Side-chain edits to a minibinder against a Thermoprotei transposase

The chemical problem at this site is to cover aromatic and aliphatic side chains that lie among charged lysines, beside a strand whose backbone is open to hydrogen bonding. The target is a transposase from Thermoprotei, possibly a single domain of it, and the binder is a 63-residue minibinder. All structures and outcomes here come from computational prediction of the complex, not from measurement.

Target sequence: MSKVRIIDGYRRILAVQREYVEELKEYNNLVKKFGFYLKPTHVVSVKGKKYIYHGRYWWKITYVREHGKTKVKWKYVGKDVPRGLPQPPRNPLKGLNYMREGNDVILNLDSFSKFKHIFYGLKLVIKE

Starting binder sequence: DDDDDFDKIELLLVYPAAPGILIFVFRKNGKLVEVTVEFSDGFDEASDAEIEFLAQLIKEKLQ

Predicted starting complex, target first:
């Protein structure tokens, strides 16, 4: 399967999403009183490699007393906006998935084609 | 008046105690307070933004 390594691609991703991240921070401050948090990414670490999935990942926050101590619990509740909440800001990178290596990103060629506009001007290393 | 009163709450460190468990350590009025944050299956890593959010959320709860 063909892969593309994008040199400094992770730095570009951070730059592209900067405005969205600030809007999301304000949104999460608004909805925390309802006990929710919208996570814009899901990160999986396997054998020292990080796989990053951009999307909408809703978490419910609850407080539980166990053995006289208060714990904070986060529970995943899905990709849909919880009922009664205002619409979140649009994630401009929704659907972008890649493996991160330092400042570089590695993704399959089909995924790169969908998002190539955000990587304009960066060095590409195409395998196969 | 005195802006830096004795109820100041300061995050000292955050560490992974076990899979899906983070410990937040605060100093509140000179004493250490530990708060456990537990994540359900499928939570792999807290970002800096989530750690910042949790720290502020816990500070509000500790007031």
């Amino acid at each position: 399967m063909s892969k593309v390594r994008i040199i400094d691609g992770y730095r570009r991703i951070l730059a592209v999403q900067r405005e969205y991240v600030e809007e999301l921070k304000e949104y999460n401050n608004l909805v925390k009183k309802f006990g929710f948090y919208l996570k814009p990414t899901h990160v999986v670490s396997v054998k020292g490699k990080k796989y990053i999935y951009h999307g909408r990942y809703w978490w419910k926050i609850t407080y539980v007393r166990e053995h006289g101590k208060t714990k904070v619990k986060w529970k995943y509740v899905g990709k849909d906006v919880p009922r009664g909440l205002p619409q979140p800001p649009r994630n401009p990178l929704k659907g972008l998935n890649y493996m991160r290596e330092g400042n570089d990103v590695i993704l399959n060629l089909d995924s790169f084609s969908k998002f190539k506009h955000i990587f304009y001007g960066l060095k590409l290393v195409i395998k196969e | 008046d005195d802006d830096d009163d004795f109820d100041k709450i300061e995050l000292l460190l955050v560490y992974p105690a076990a899979p899906g468990i983070l410990i937040f350590v605060f100093r509140k009025n000179g004493k250490l307070v530990e708060v456990t944050v537990e994540f359900s299956d499928g939570f792999d890593e807290a970002s800096d933004a989530e750690i910042e959010f949790l720290a502020q959320l816990i500070k509000e709860k500790l007031q």

At the start, the binder's third strand pairs with the backbone of target Val72 and Trp74. The following loop reaches target Lys39, Val43 and Lys50, and the binder's helix lies across target Tyr37, Ile61, Tyr63 and Trp74. Each design is made from and compared with the incumbent, the best binder so far, and its edits carry forward only if it becomes the new incumbent.

The first design combines D44L and L54Y, and our calculations indicate that the pair strongly disfavors complex formation. In the incumbent, loop residue Asp44 rests against target Val43 and Val44 and hydrogen bonds to the Ser45 backbone, while helix residue Leu54 touches target Trp74. The variant cannot be placed reliably. A lost hydrogen bond and crowding by tyrosine are both plausible causes.

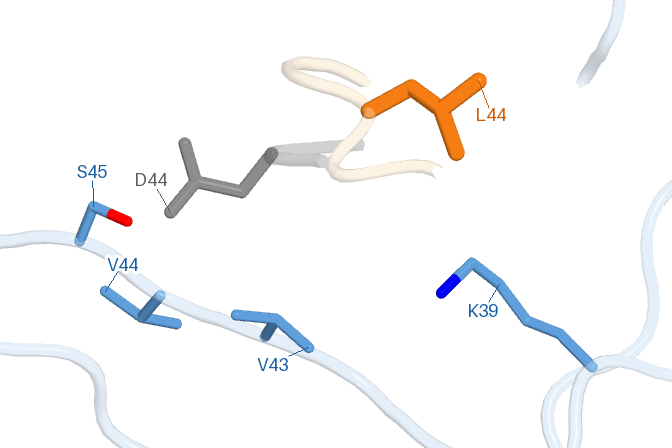
D44L overlaid on the earlier pose near target Lys39, Val43, Val44 and Ser45, with the old side chain gray, the new one orange and target residues blue. Dashes in these pictures mark polar contacts in a single prediction; the text follows the consensus of the predictions, so the two can differ.

Once D44R is made on its own, the binder is predicted to hold the target far more loosely. Again no dependable pose emerges, so a change at this loop position alone can unsettle the modelled complex. A long, positive arginine probably cannot replace a short carboxylate that accepts a hydrogen bond from the target backbone.

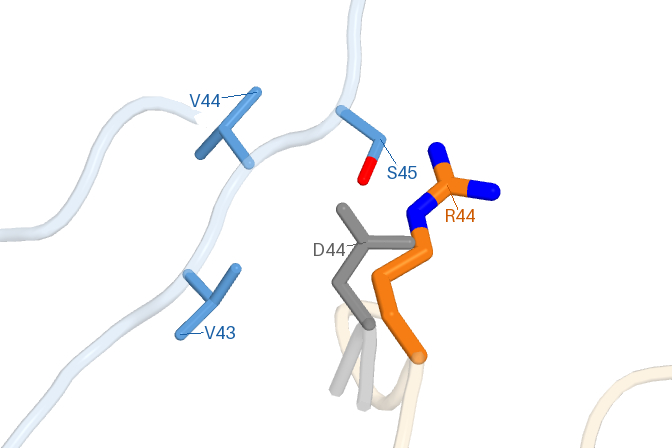
D44R beside target Val43, Val44 and Ser45.

The predicted consequence of L57Y is strengthened binding. On the binder's helix, Leu57 lies against target Ile61 and Tyr63. Tyrosine keeps both and also reaches target Lys32 and Val72, suggesting that the larger ring fills space that leucine leaves open. Although binder Thr36 stops touching target Lys71, this design becomes the incumbent.

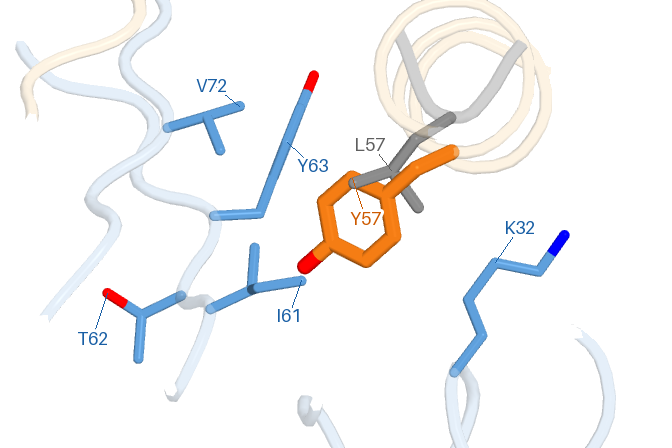
L57Y among target Lys32, Ile61, Thr62, Tyr63 and Val72.

The modelled interaction between the target and the variant carrying D44N and E52A suffers. Binder Asp44 touches target Val43, and helix residue Glu52 forms a salt bridge with target Lys25, whereas neither replacement holds a lasting contact. Binder Phe43 and Glu50 also leave target Trp59 and Trp74, respectively. Each edit removes a negative charge facing a lysine-rich surface, so either could be responsible.

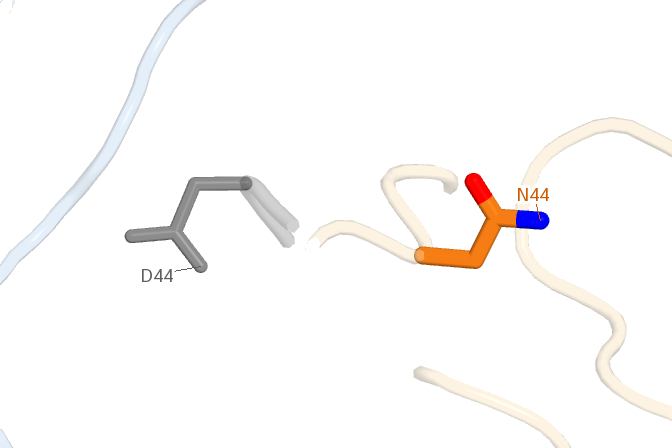
D44N with the old binder overlaid on the new pose and no target residue near enough to draw.

With P16K, computed binding comes out about equal to the incumbent's. Neither proline nor lysine at this position in the binder's first strand engages the target consistently, which probably explains the tolerance. Binder Glu50 slips off target Trp74 at no evident cost. The edit is not kept.

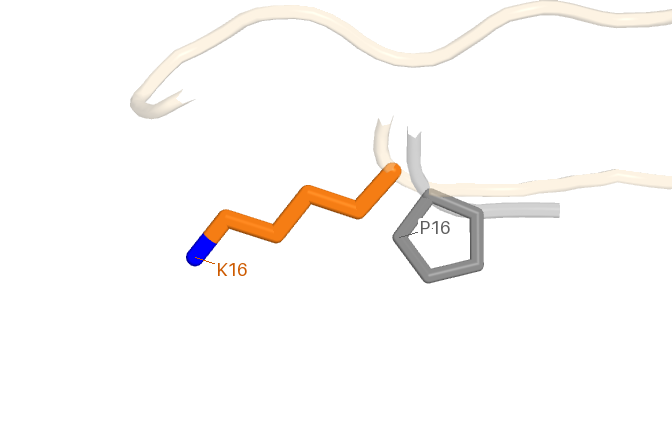
P16K, with no target residue near enough to draw.

Together, E45Y and Y57Q push predicted binding sharply downward. In the binder's loop, Tyr45 touches target Val43 and Lys50 and makes a backbone hydrogen bond to Lys39, but lacks glutamate's salt bridge to Lys50. Binder Gln57 hydrogen bonds to target Lys32 and Tyr63 while abandoning Ile61 and Val72. The backbone bond from binder Thr36 to target Thr70 also goes. The new polar bonds seem a poor exchange for charge pairing and nonpolar cover.

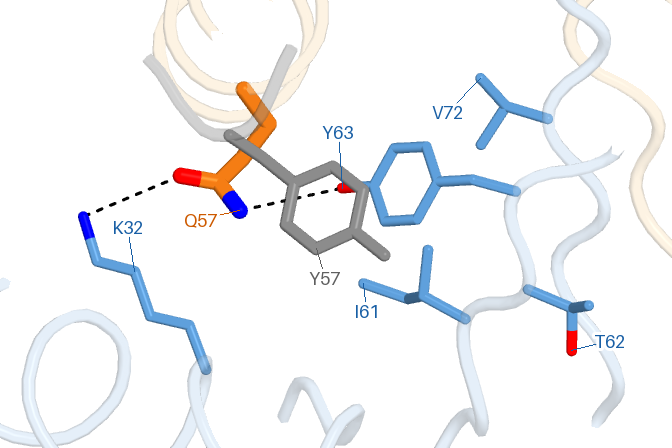
Y57Q among target Lys32, Ile61, Thr62, Tyr63 and Val72.

For F39Y with D44E, the calculations indicate that complex formation is strongly disfavored. Binder strand position 39 stays on target Trp74 with either ring, while binder Glu44 trades contact with target Val43 for a hydrogen bond to Ser45. These modest shifts do not explain so large a loss, though a hard-to-bury hydroxyl or an overlong acid might.

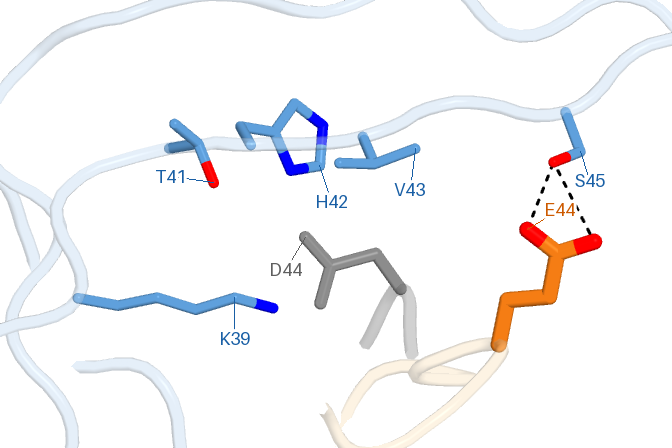
D44E near target Lys39, Thr41, His42, Val43 and Ser45.

Once E38Q and E60N are introduced, the binder is expected to bind more loosely. On its strand, Gln38 preserves the backbone pairing with target Val72 and Trp74 but loses the salt bridge to Lys71. On its helix, Asn60 only grazes target Lys32, formerly a salt-bridge partner, and binder Tyr57 loses that lysine too. Poorer charge complementarity is the likely cause, with each edit's share unknown.

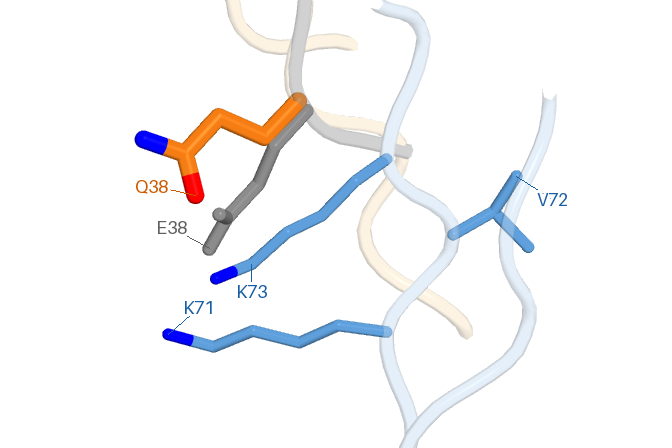
E38Q beside target Lys71, Val72 and Lys73.

The computed consequence of S40E with A49L is stronger binding. Helix residue Ala49 merely brushes target Tyr37, whereas leucine reaches Val21 and Lys25 on the target's helix, plausibly burying more surface. Loop residue Glu40 keeps serine's contacts with target Trp74 and Lys75 but drops a hydrogen bond to the Tyr76 backbone. Among other shifts, binder Phe39 gains target Trp59, and binder Asp44 moves from target Val43 to Lys39 and His42. Both edits pass into the new incumbent.

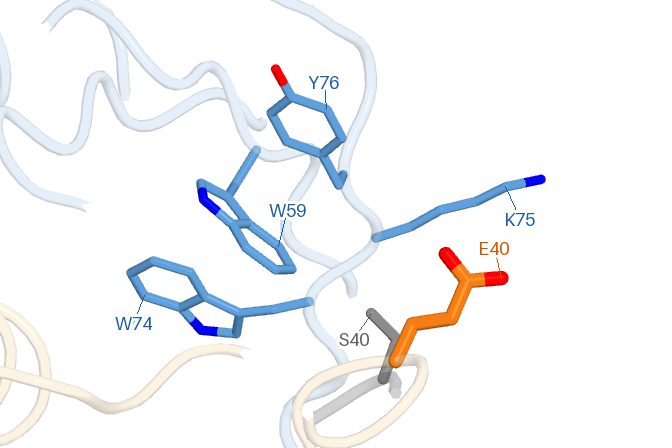
S40E near target Trp59, Trp74, Lys75 and Tyr76.

The predicted interaction between the target and the variant carrying S47T and E50D is essentially unaffected. On the binder's helix, Asp50 reproduces glutamate's hydrogen bond to target Tyr37, salt bridge to Lys39 and packing against Trp74, so either acid appears to serve. Loop residue Thr47 only skims target Lys39, Thr41 and Val43, where serine has no stable contact. The incumbent stands.

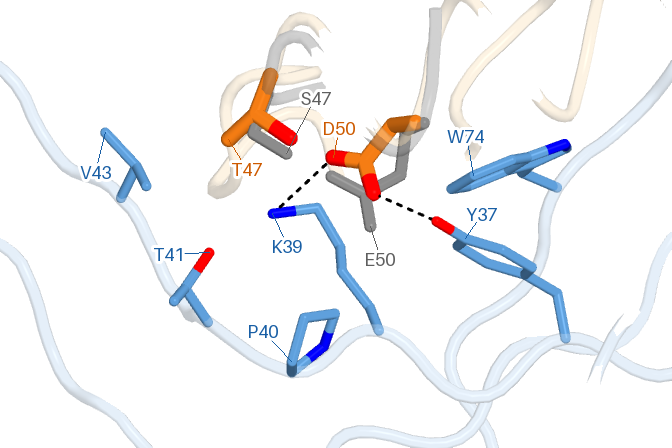
E50D and S47T with target Tyr37, Lys39, Pro40, Thr41, Val43 and Trp74.

With F43Y and E60V, modelled binding comes out far weaker than for the incumbent. Loop residue Phe43 hardly meets the target, while tyrosine settles against target Lys39, Trp59 and Trp74. However, binder Val60 forfeits the salt bridge to target Lys32, and binder Glu45 loses its backbone pairing with target Val43. These polar losses may outweigh the added packing.

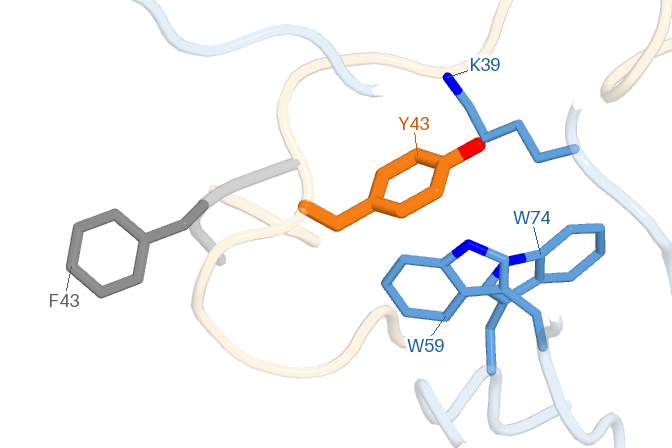
F43Y near target Lys39, Trp59 and Trp74, with the old binder overlaid on the new pose.

In combination, L49E and F53Y push computed binding steeply downward. Binder Glu49 retains target Lys25 but lets go of Val21. Helix residue Tyr53 keeps phenylalanine's contacts with target Asn28, Lys32, Tyr37, Ile61 and Trp74 and adds a hydrogen bond to the Phe36 backbone. Binder Asp44 also loses its salt bridge to target Lys39. The cost may lie in bringing polar groups into places suited to hydrocarbon.

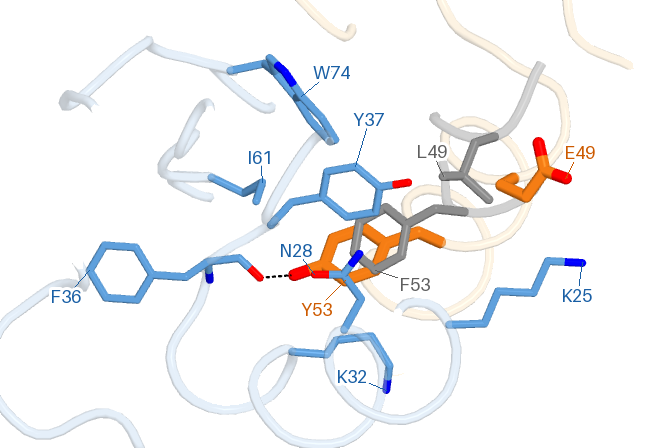
F53Y and L49E with target Lys25, Asn28, Lys32, Phe36, Tyr37, Ile61 and Trp74.

Our calculations indicate that L49I with I58L disfavors complex formation. On the binder's helix, Ile49 keeps target Val21 but loses Lys25, and position 58 moves from target Val72 to Tyr63. Binder Asp44 also loses contacts with target Lys39 and His42. Because both edits merely exchange isomers, side-chain shape appears to matter at one or both positions.

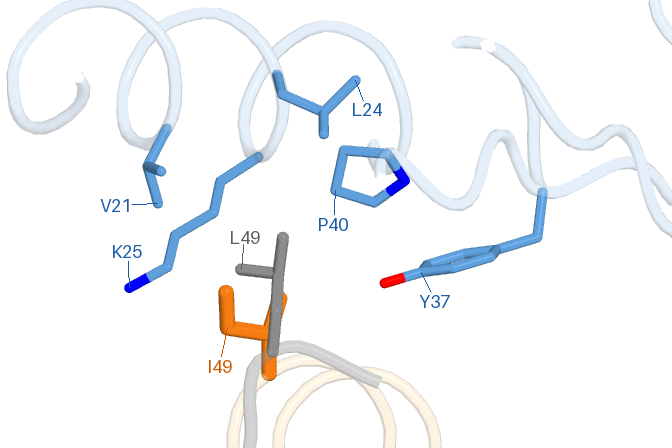
L49I near target Val21, Leu24, Lys25, Tyr37 and Pro40.

Once E45K is in place, the binder is predicted to bind more loosely. Its Glu45 pairs with the backbone of target Val43, hydrogen bonds to Lys39 and Ser45, and forms a salt bridge with Lys50. Lysine keeps only glancing contact with target Lys39 and Val43. Reversing the charge probably turns attraction into repulsion and loosens the loop.

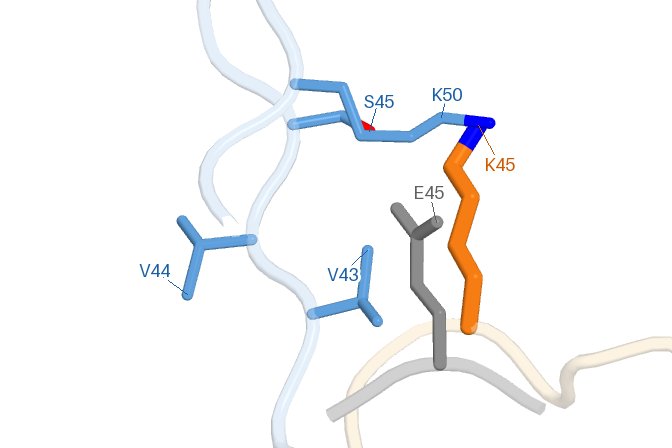
E45K beside target Val43, Val44, Ser45 and Lys50.

The modelled consequence of V37F with F43H is strengthened binding. On the binder's third strand, Val37 touches only target Val72, while phenylalanine spans Val72 and Trp74. In the loop, His43 makes a backbone hydrogen bond to target His42. Binder Glu38 and Phe39 gain contact with target Lys73 and Lys39, respectively. Either edit could contribute, and the design becomes the incumbent.

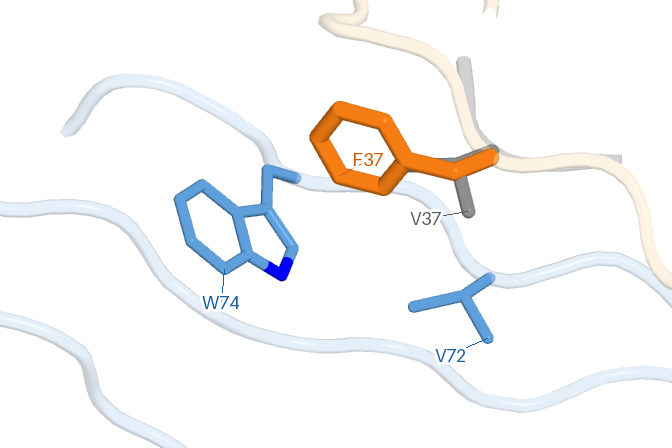
V37F beside target Val72 and Trp74.

The computed interaction between the target and the F37V variant suffers. Valine still touches target Val72 but no longer Trp74, and the contacts just gained by binder Glu38 and Phe39 vanish. Since binder His43 remains, this reversal isolates a contribution from the Phe37 ring, which the incumbent retains.

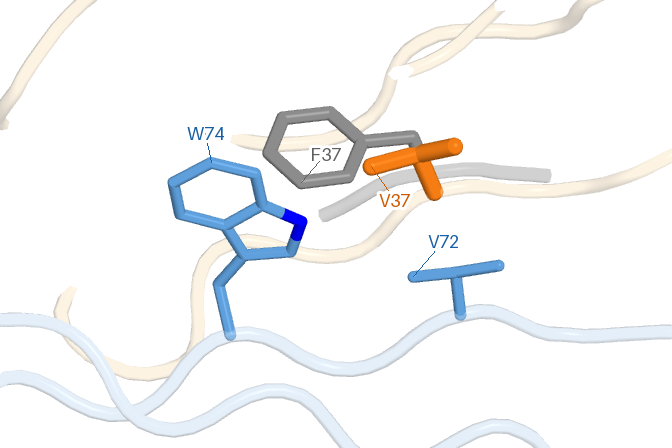
F37V beside target Val72 and Trp74.

With E40W and F53M, predicted binding comes out much weaker than for the incumbent. Before the edits, binder Glu40 pairs with the backbone of target Trp74, and binder Phe53 sits between the target's helix and strands. The variant has no trustworthy pose to inspect. Removing that central ring, or adding a bulky indole to the loop, could disrupt the fit.

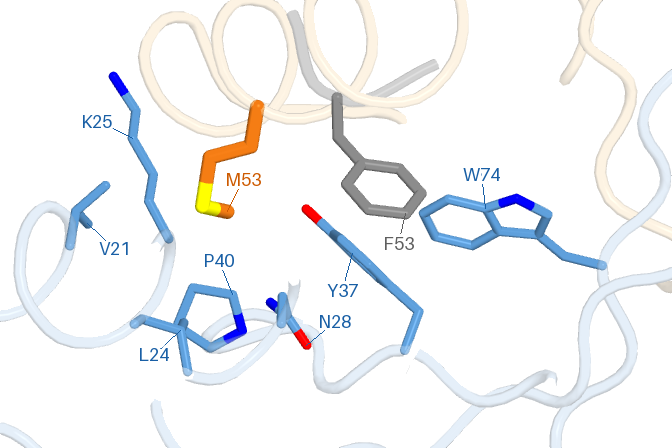
F53M with target Val21, Leu24, Lys25, Asn28, Tyr37, Pro40 and Trp74.

By itself, F37M pushes modelled binding downward. Methionine reaches target Trp74 but gives up Val72, the converse of valine. The broad phenyl ring seems to suit this strand position because it covers both at once.

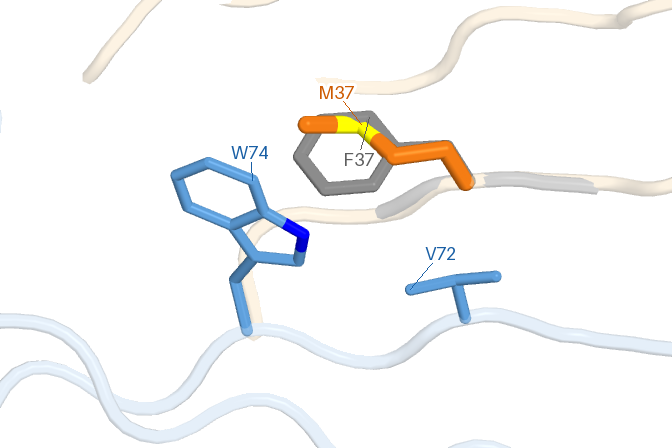
F37M beside target Val72 and Trp74.

The calculations indicate that E52D with K61R is roughly neutral toward complex formation. On the binder's helix, Arg61 rests on target Tyr63 as lysine does, while the shorter Asp52 loses the salt bridge to target Lys25. That bridge looks dispensable, hinting that D44N is the costlier edit in its earlier pairing with E52A. The incumbent is unchanged.

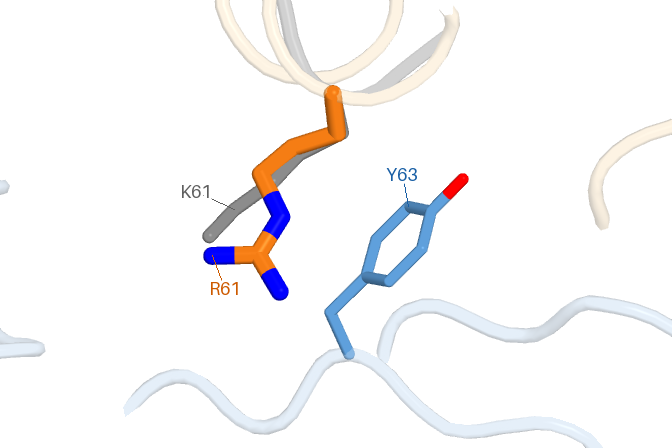
K61R beside target Tyr63.

The best design overall carries V37F, S40E, F43H, A49L and Y at position 57 from L57Y. It is predicted to bind far better than the starting binder, with a confidently modelled interface.

Final binder sequence: DDDDDFDKIELLLVYPAAPGILIFVFRKNGKLVEVTFEFEDGHDEASDLEIEFLAQYIKEKLQ

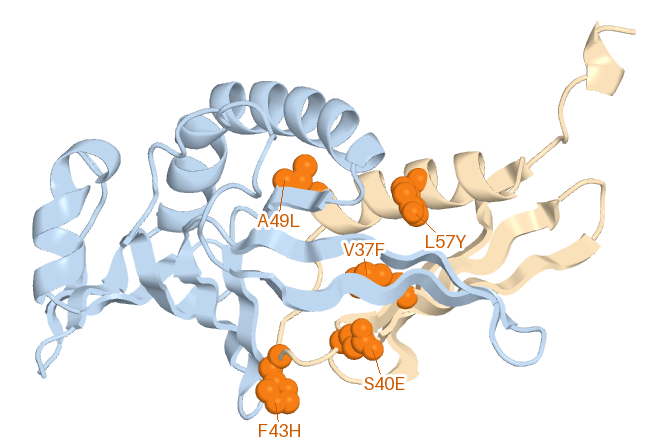
The whole final complex, with the target pale blue, the binder pale orange and side chains that differ from the start as orange spheres.

The predictions favor a binder whose residues 36 to 40 pair with the backbone of target Thr70, Val72 and Trp74, with aromatic rings covering the adjacent surface. The clearest evidence supports binder Phe37 across target Val72 and Trp74, and binder Tyr57 against target Ile61, Tyr63 and Val72. Binder Phe39, Leu49, Phe53, Leu54 and Ile58 complete the nonpolar face, although they are tested only in paired edits.

Around that face, the predictions favor acids directed at the target's lysines: binder Asp44 and either acid at position 50 toward Lys39, binder Glu45 near Ser45 and Lys50, and, less certainly, binder Glu60 toward Lys32. Binder positions 16, 47, 52 and 61 tolerate the edits tried. The predictions argue against positive charge at binder positions 44 and 45 and smaller, nonaromatic side chains at 37 and 57. More tentatively, they disfavor the other replacements tried for Asp44, charge at 49, and added hydroxyls on Phe39 or Phe53.